# Reshaping a minibinder against an SNase-like nuclease

The target was an SNase-like nuclease from Burkholderiales, possibly one domain of a larger protein. Its binding site consisted of a loop and the helix that followed it.

Target sequence: MLSALVFSCVVIAVADGDTLTARCPAPQGTLRVRLAEVDAPEKAQAYGSASRRQLAALCLRRPAEVRPLPGAAGHDRYGRAVAHVRCGGRDAGTAQLRAGLAWVAEGYASDLNLPALQWQARHERAGLWADARPLPPWVWRRRHRR

Starting minibinder, 76 residues: SKEKELKKLKNKVLKVLSDLIKLAKKKGNKEKVAQHKNAKKLFKDLFSKYDFPLSSIKQLEKQFNRVKKRDLKEMQ

Here is the predicted structure of the unmutated complex.
């Protein structure tokens, strides 16, 4: 099996609950990274600050393994690397899901464990699931578009 | 009844996961085999512990069948 590319980086900034900046060895350099397959509340959305704080606690100023998705899926239209990120041996995306601080991204997930983790968080009333009617970020973005 | 329909849909979801395990085995993808086996275990545990809305289980079935359809197409 061909190995996926994995970069050994250091997280130098966390923008929100699914976006961080990683300093990686040359030639990658500084990468803006979007966590693959999850969608965190927006900064202005309920639980947005809590989601950012957990990602920062997990990753900020720490070594991280960054594994971009293969092919065209590994970058988005904003120039971010779309990647799985491990900080301190923990996958950041699954940590956000288990804490109720992110959703499985809209559409379908390639990792079918992710919907199970989201449902577990929902039944445990973790994070955003403590609210009776939590709003997905993609719905929130649609309502706040001009 | 809704209870019977719910049980039927839960079983359908687990069946699709079993089919995905078989497809991953045919492709020789050990990582996906382990991933799908773990997903099946997690959903069995969740279904045994918690009540789920019927609409949520229908959504899961649709999602997992979409993955199955794609995987079958890739084998052709």
């Amino acid at each position: 099996m061909l190995s996926a590319l994995v970069f050994s980086c250091v997280v130098i900034a966390v923008a929100d609950g699914d976006t961080l900046t990683a300093r990686c060895p040359a030639p990658q350099g500084t990468l803006r990274v979007r966590l693959a397959e999850v969608d965190a509340p927006e900064k202005a959305q309920a639980y947005g600050s809590a989601s950012r704080r957990q990602l920062a606690a997990l990753c900020l100023r720490r070594p991280a393994e960054v594994r971009p998705l293969p092919g065209a899926a590994g970058h988005d239209r904003y120039g971010r690397a779309v990647a799985h990120v491990r900080c301190g041996g923990r996958d950041a995306g699954t940590a956000q899901l288990r804490a109720g601080l992110a959703w499985v991204a809209e559409g379908y997930a390639s990792d079918l464990n992710l919907p199970a983790l989201q449902w577990q968080a929902r039944h445990e009333r973790a994070g955003l699931w403590a609210d009776a009617r939590p709003l997905p970020p993609w719905v929130w973005r649609r309502r706040h578009r001009r | 009844s809704k209870e019977k329909e719910l049980k039927k849909l839960k079983n359908k979801v687990l069946k699709v996961l079993s089919d995905l395990i078989k497809l991953a085995k045919k492709k020789g993808n050990k990582e996906k085999v382990a991933q799908h086996k773990n997903a099946k275990k997690l959903f069995k545990d969740l279904f045994s512990k918690y009540d789920f809305p019927l609409s949520s289980i229908k959504q899961l079935e649709k999602q997992f069948n979409r993955v199955k359809k794609r995987d079958l197409k890739e084998m052709q």

The site ran from V104 to H123, and every residue numbered above 100 here is the target's; the rest are the binder's. Binder helix 2 lay across L112, N113 and A116, the next loop met W119 and H123, and helix 3 reached back to Y108. All structures and binding effects were computed, and none was measured. Each design was built on, and compared with, the best so far: the incumbent.

## 1. L42→N and L46→T

For predicted binding, L42→N with L46→T was detrimental. Both helix 2 leucines had rested on A116. N42 instead hydrogen-bonded to N113, and T46 moved from A116 and Q120 to W119, suggesting that the new contacts did not repay the lost nonpolar cover.

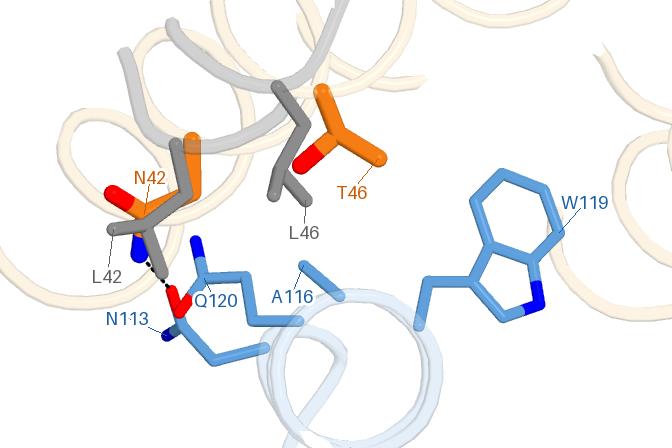
L42→N and L46→T near N113, A116, W119 and Q120, with old side chains gray, new ones orange and target residues blue. Throughout, dashed lines are the polar contacts of just the one model drawn; some don't hold up in repeat predictions, and the text doesn't count them.

## 2. H36→M and F52→Y

With H36→M and F52→Y, modelled binding diminished sharply. In helix 2, methionine only grazed L112, where histidine had packed, while the loop tyrosine kept W119 but lost H123. Either loss could have contributed.

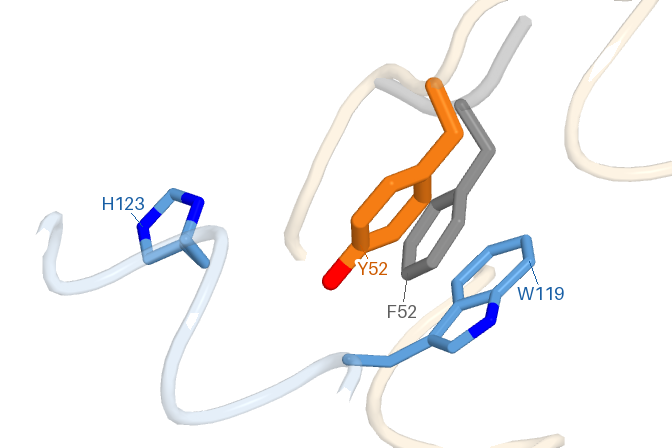
F52→Y beside target W119 and H123.

## 3. L20→M and Y50→E

For the L20→M, Y50→E variant, predicted binding strength shrank. M20 reached L112 from helix 1, and E50 replaced packing against H123 with a hydrogen bond. However, Q35 and A39 each lost a contact with N113, and L46 left A116, perhaps outweighing the gains.

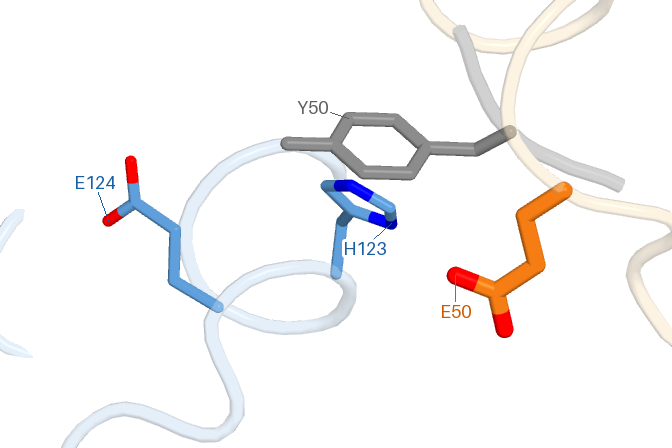
Y50→E beside target H123 and E124.

## 4. N38→H and L46→W

N38→H with L46→W was predicted to lower affinity greatly. N38 had hydrogen-bonded to N113, and L46 had lain against A116 and Q120. Larger rings may have crowded helix 2, but no reliable bound arrangement emerged to confirm that.

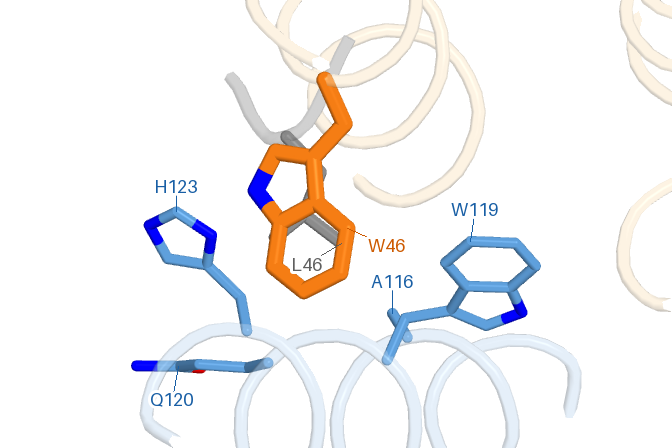
L46→W among target A116, W119, Q120 and H123.

## 5. F47→Q and Y50→G

The computed verdict on F47→Q with Y50→G was a large loss, and the binder's placement became uncertain. Glycine removed the ring that had met H123. F47 had no consistent target contact, though it may have supported helix 2 within the fold.

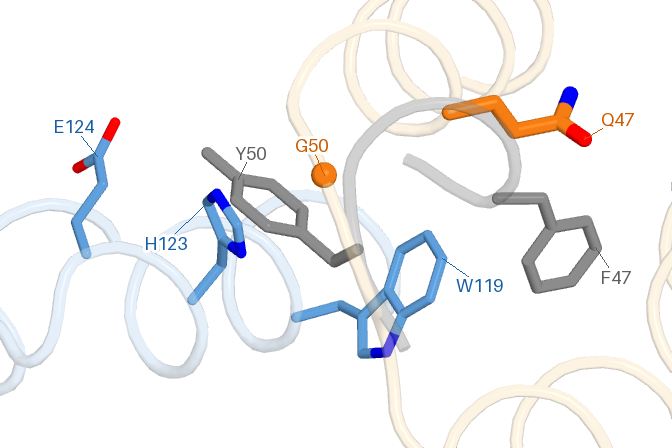
F47→Q and Y50→G near target W119, H123 and E124.

## 6. A39→F and F64→H

Given A39→F and F64→H, expected binding dropped steeply, leaving no trustworthy pose. A39 had nestled against L112 and N113, and F64 had met L112 from helix 3. Bulk at the former position or polarity at the latter could have disrupted that packing.

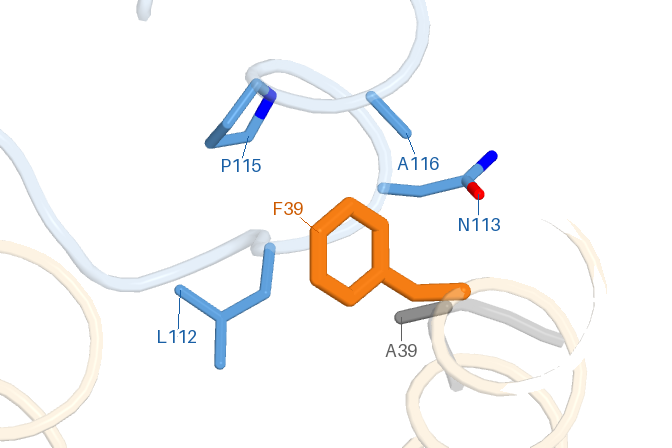
A39→F among target L112, N113, P115 and A116.

## 7. L14→V and R70→K

As far as predicted binding went, L14→V with R70→K was neutral, so the incumbent stayed. Position 14 in helix 1 held no steady target contact either way. Lysine gave up arginine's hydrogen bond and most of its packing with Y108, suggesting that these were dispensable here.

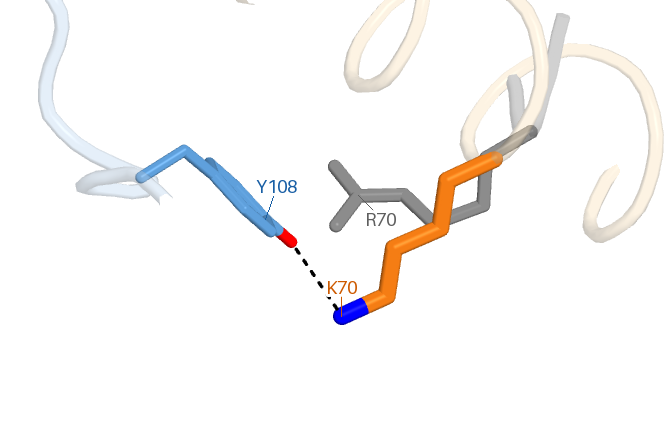
R70→K beside target Y108.

## 8. A39→L and Q63→I

In the A39→L, Q63→I mutant, modelled binding was greatly diminished. Q63 had contacted Y108 from helix 3, but the new complex was too uncertain to interpret. A second setback on enlarging A39 suggested little room beside L112 and N113.

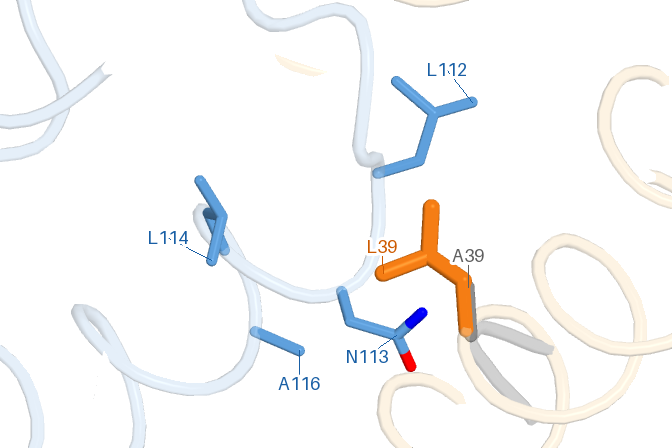
A39→L, overlaid on the incumbent's pose, near target L112, N113, L114 and A116.

## 9. L42→I and F52→Y

With L42→I and F52→Y, computed binding strength shrank markedly. Isoleucine traded N113 for L117, and the backbone hydrogen bonds from Q35 and A39 to N113 disappeared. Branching near the backbone may have shifted helix 2, although Y52 also lost H123 again.

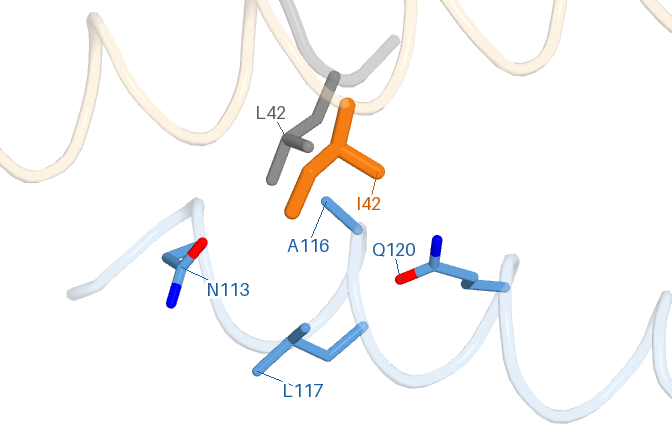
L42→I among target N113, A116, L117 and Q120.

## 10. F43→H and D71→N

F43→H with D71→N was predicted to enhance affinity and became the incumbent. H43 in helix 2 kept A116 but released P115, while L17 and V67 gained packing on L112. Position 71 in helix 3 had no steady contact before or after; removing its charge may have eased the approach to the loop bearing D111. Neither substitution was tested alone.

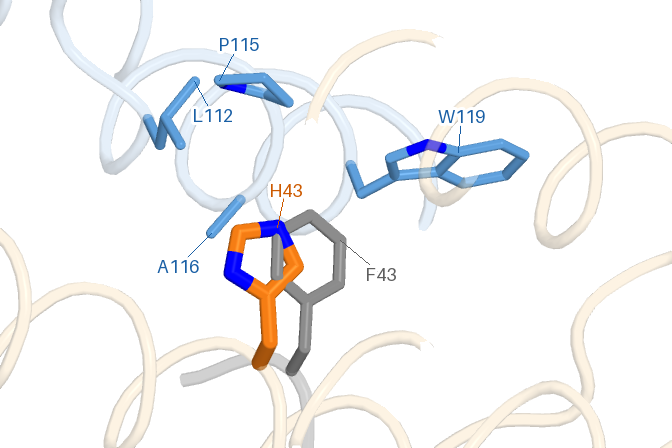
F43→H among target L112, P115, A116 and W119.

## 11. Q35→H and R70→F

For Q35→H with R70→F, the prediction was a heavy loss. H35 in helix 2 gained a hydrogen bond to D111 but lost the backbone bond to N113, and A39 stopped packing there. F70 still met Y108, so the disturbance around N113 or the missing positive charge seemed likelier causes.

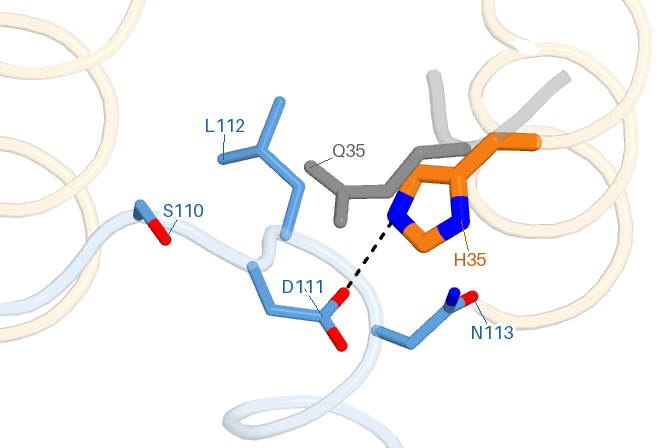
Q35→H near target S110, D111, L112 and N113.

## 12. L42→Y and F64→K

Given L42→Y and F64→K, modelled binding fell sharply, with no dependable placement of the binder. Tyrosine may have been too large for leucine's place against N113 and A116, and charged lysine was probably a poor partner for L112.

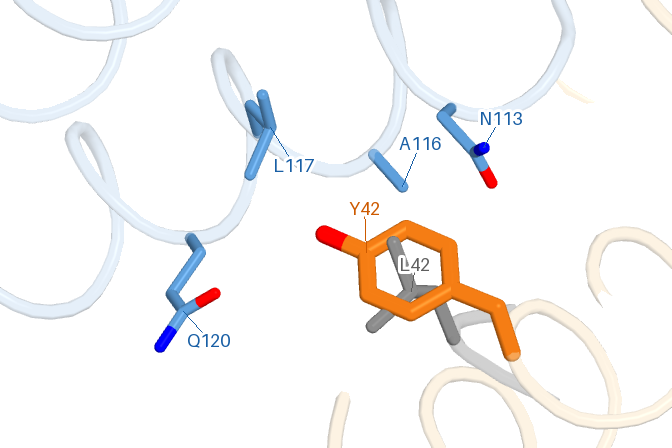
L42→Y among target N113, A116, L117 and Q120.

## 13. H36→N and Q63→L

For predicted binding, H36→N with Q63→L was beneficial, and both were carried forward. Their own contacts explained little: N36 only brushed L112, as L63 did A109 and P115. The benefit may have been indirect, since K32 gained a hydrogen bond to S110, R66 bonded to the G107 backbone, and V67 reached A109.

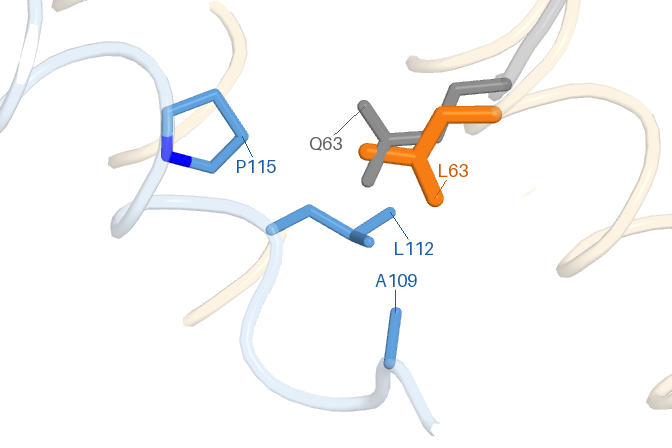
Q63→L near target A109, L112 and P115.

## 14. L42→I and V67→K

In the L42→I, V67→K mutant, computed binding was much diminished. Isoleucine again lost N113. In helix 3, lysine gave up valine's packing on A109 and L112, plausibly because that nonpolar patch disfavored a charge. Hydrogen bonds from K32 to S110 and R70 to A109 also went.

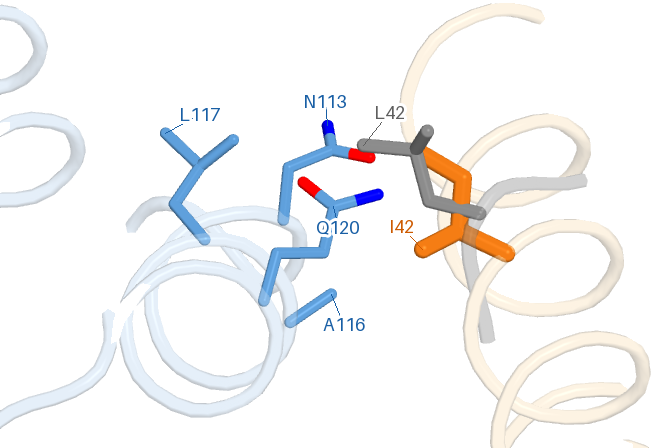
L42→I near target N113, A116, L117 and Q120.

## 15. N36→I and R70→M

For N36→I with R70→M, expected binding strength shrank substantially. I36 gained packing on L112, but methionine lost arginine's hold on Y108 and the A109 backbone. K32 also released S110, and Q35 left D111, suggesting a broadly loosened grip on the target loop.

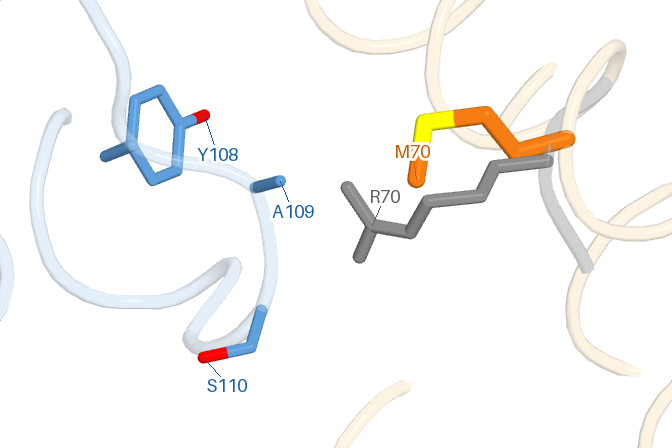
R70→M beside target Y108, A109 and S110.

## 16. Q35→R and F52→P

Q35→R with F52→P was modelled as strongly affinity-lowering. Arginine scarcely reached D111 and N113, both engaged by glutamine, and K32 lost its bonds to S110. P52 retained W119, so the damage may have lain in helix 2, though proline could also have strained the binder's loop.

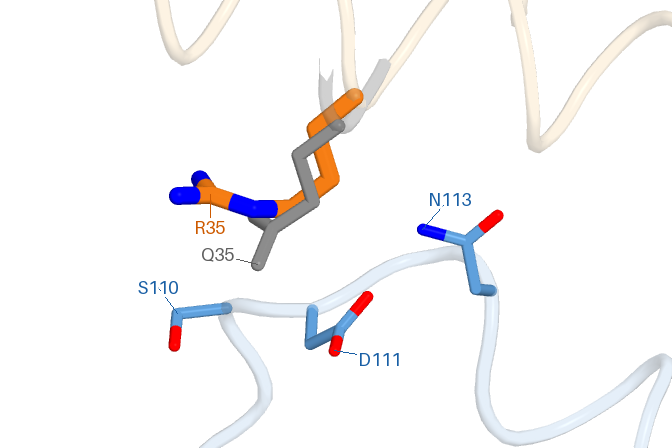
Q35→R near target S110, D111 and N113.

## 17. L60→W and R70→V

The computed verdict on L60→W with R70→V was a loss. Tryptophan extended a helix 3 contact with P115 to A116 and W119. Valine, however, only skimmed Y108, and hydrogen bonds to the A109 and G107 backbones vanished, apparently costing more than the added packing returned.

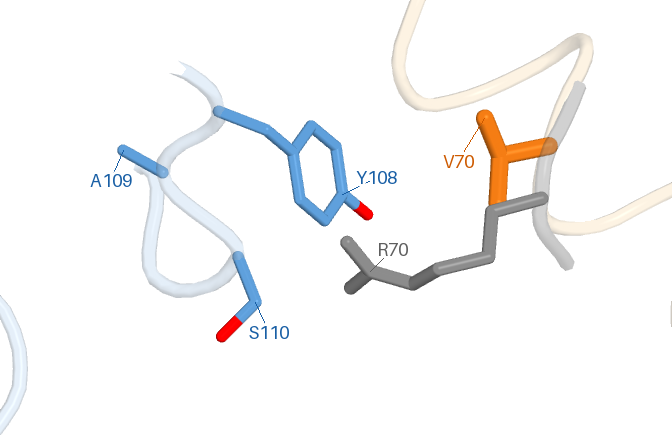
R70→V beside target Y108, A109 and S110.

## 18. N36→L and Y50→V

Given N36→L and Y50→V, predicted binding rose, making this design the incumbent. Leucine settled against L112, while the smaller valine retained H123. Q59 bonded to R122, L60 met W119, and L42 exchanged A116 for L117. Better nonpolar fit may have helped offset K32's lost bonds to S110.

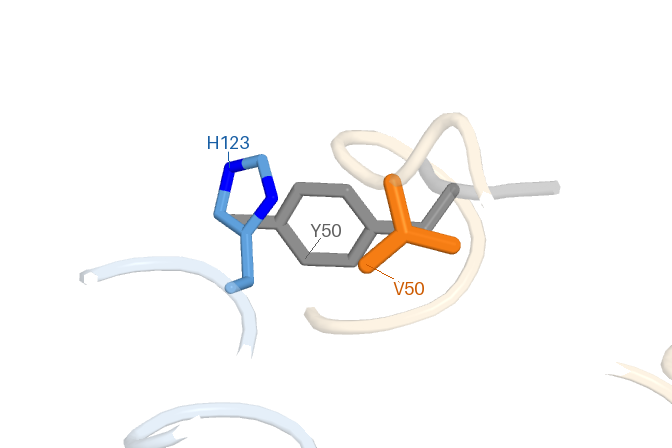
Y50→V beside target H123.

## 19. F52→G and V67→L

For modelled binding, F52→G with V67→L was severely detrimental. Glycine removed the packing on H123 and probably loosened the binder's loop. L67 kept most of valine's contacts, swapping D111 for V104, but Q35 lost D111 and N113, and L36 left L112. New packing on A116 and W119 apparently could not compensate.

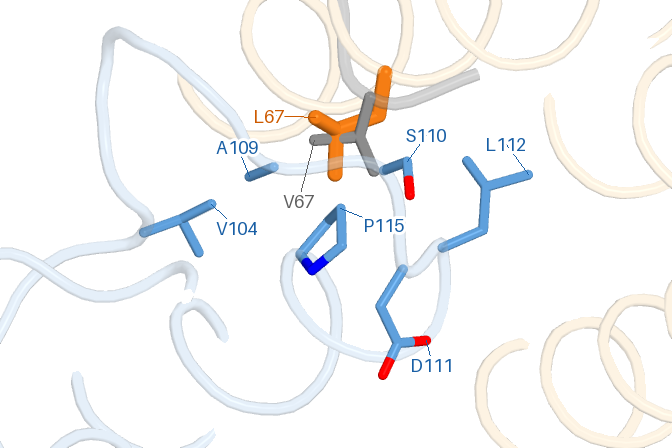
V67→L among target V104, A109, S110, D111, L112 and P115.

## What the target wants from a binder

The best overall was design 18, predicted to bind far better than the start. It carried H36→L, F43→H, Y50→V, Q63→L and D71→N.

Final sequence: SKEKELKKLKNKVLKVLSDLIKLAKKKGNKEKVAQLKNAKKLHKDLFSKVDFPLSSIKQLEKLFNRVKKRNLKEMQ

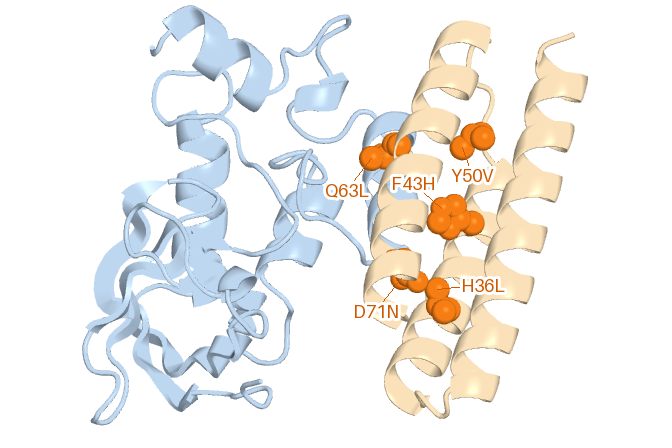
The final complex, with the target pale blue, the binder pale orange and side chains differing from the start as orange spheres.

In this confidently modelled interface, L17, L36, A39, F64 and V67 gave L112 a nonpolar surround, while N38 and the backbones of Q35 and A39 hydrogen-bonded to N113. Along the target helix, H43 met A116, L46 and L60 covered W119, and V50 and F52 contacted H123. L63 packed against V104 and P115, and R66, R70, N71 and E74 hydrogen-bonded to the target loop.

Because substitutions came in pairs, individual preferences remained inferences. The predictions favored glutamine at 35, a small residue at 39, leucines at 42 and 46, phenylalanines at 52 and 64, valine at 67 and a positive charge at 70. They disfavored bulk at 39, polar replacements at 64 and 67, glycine in the binder's loop, and extra contacts gained at the expense of the hydrogen bonds to N113.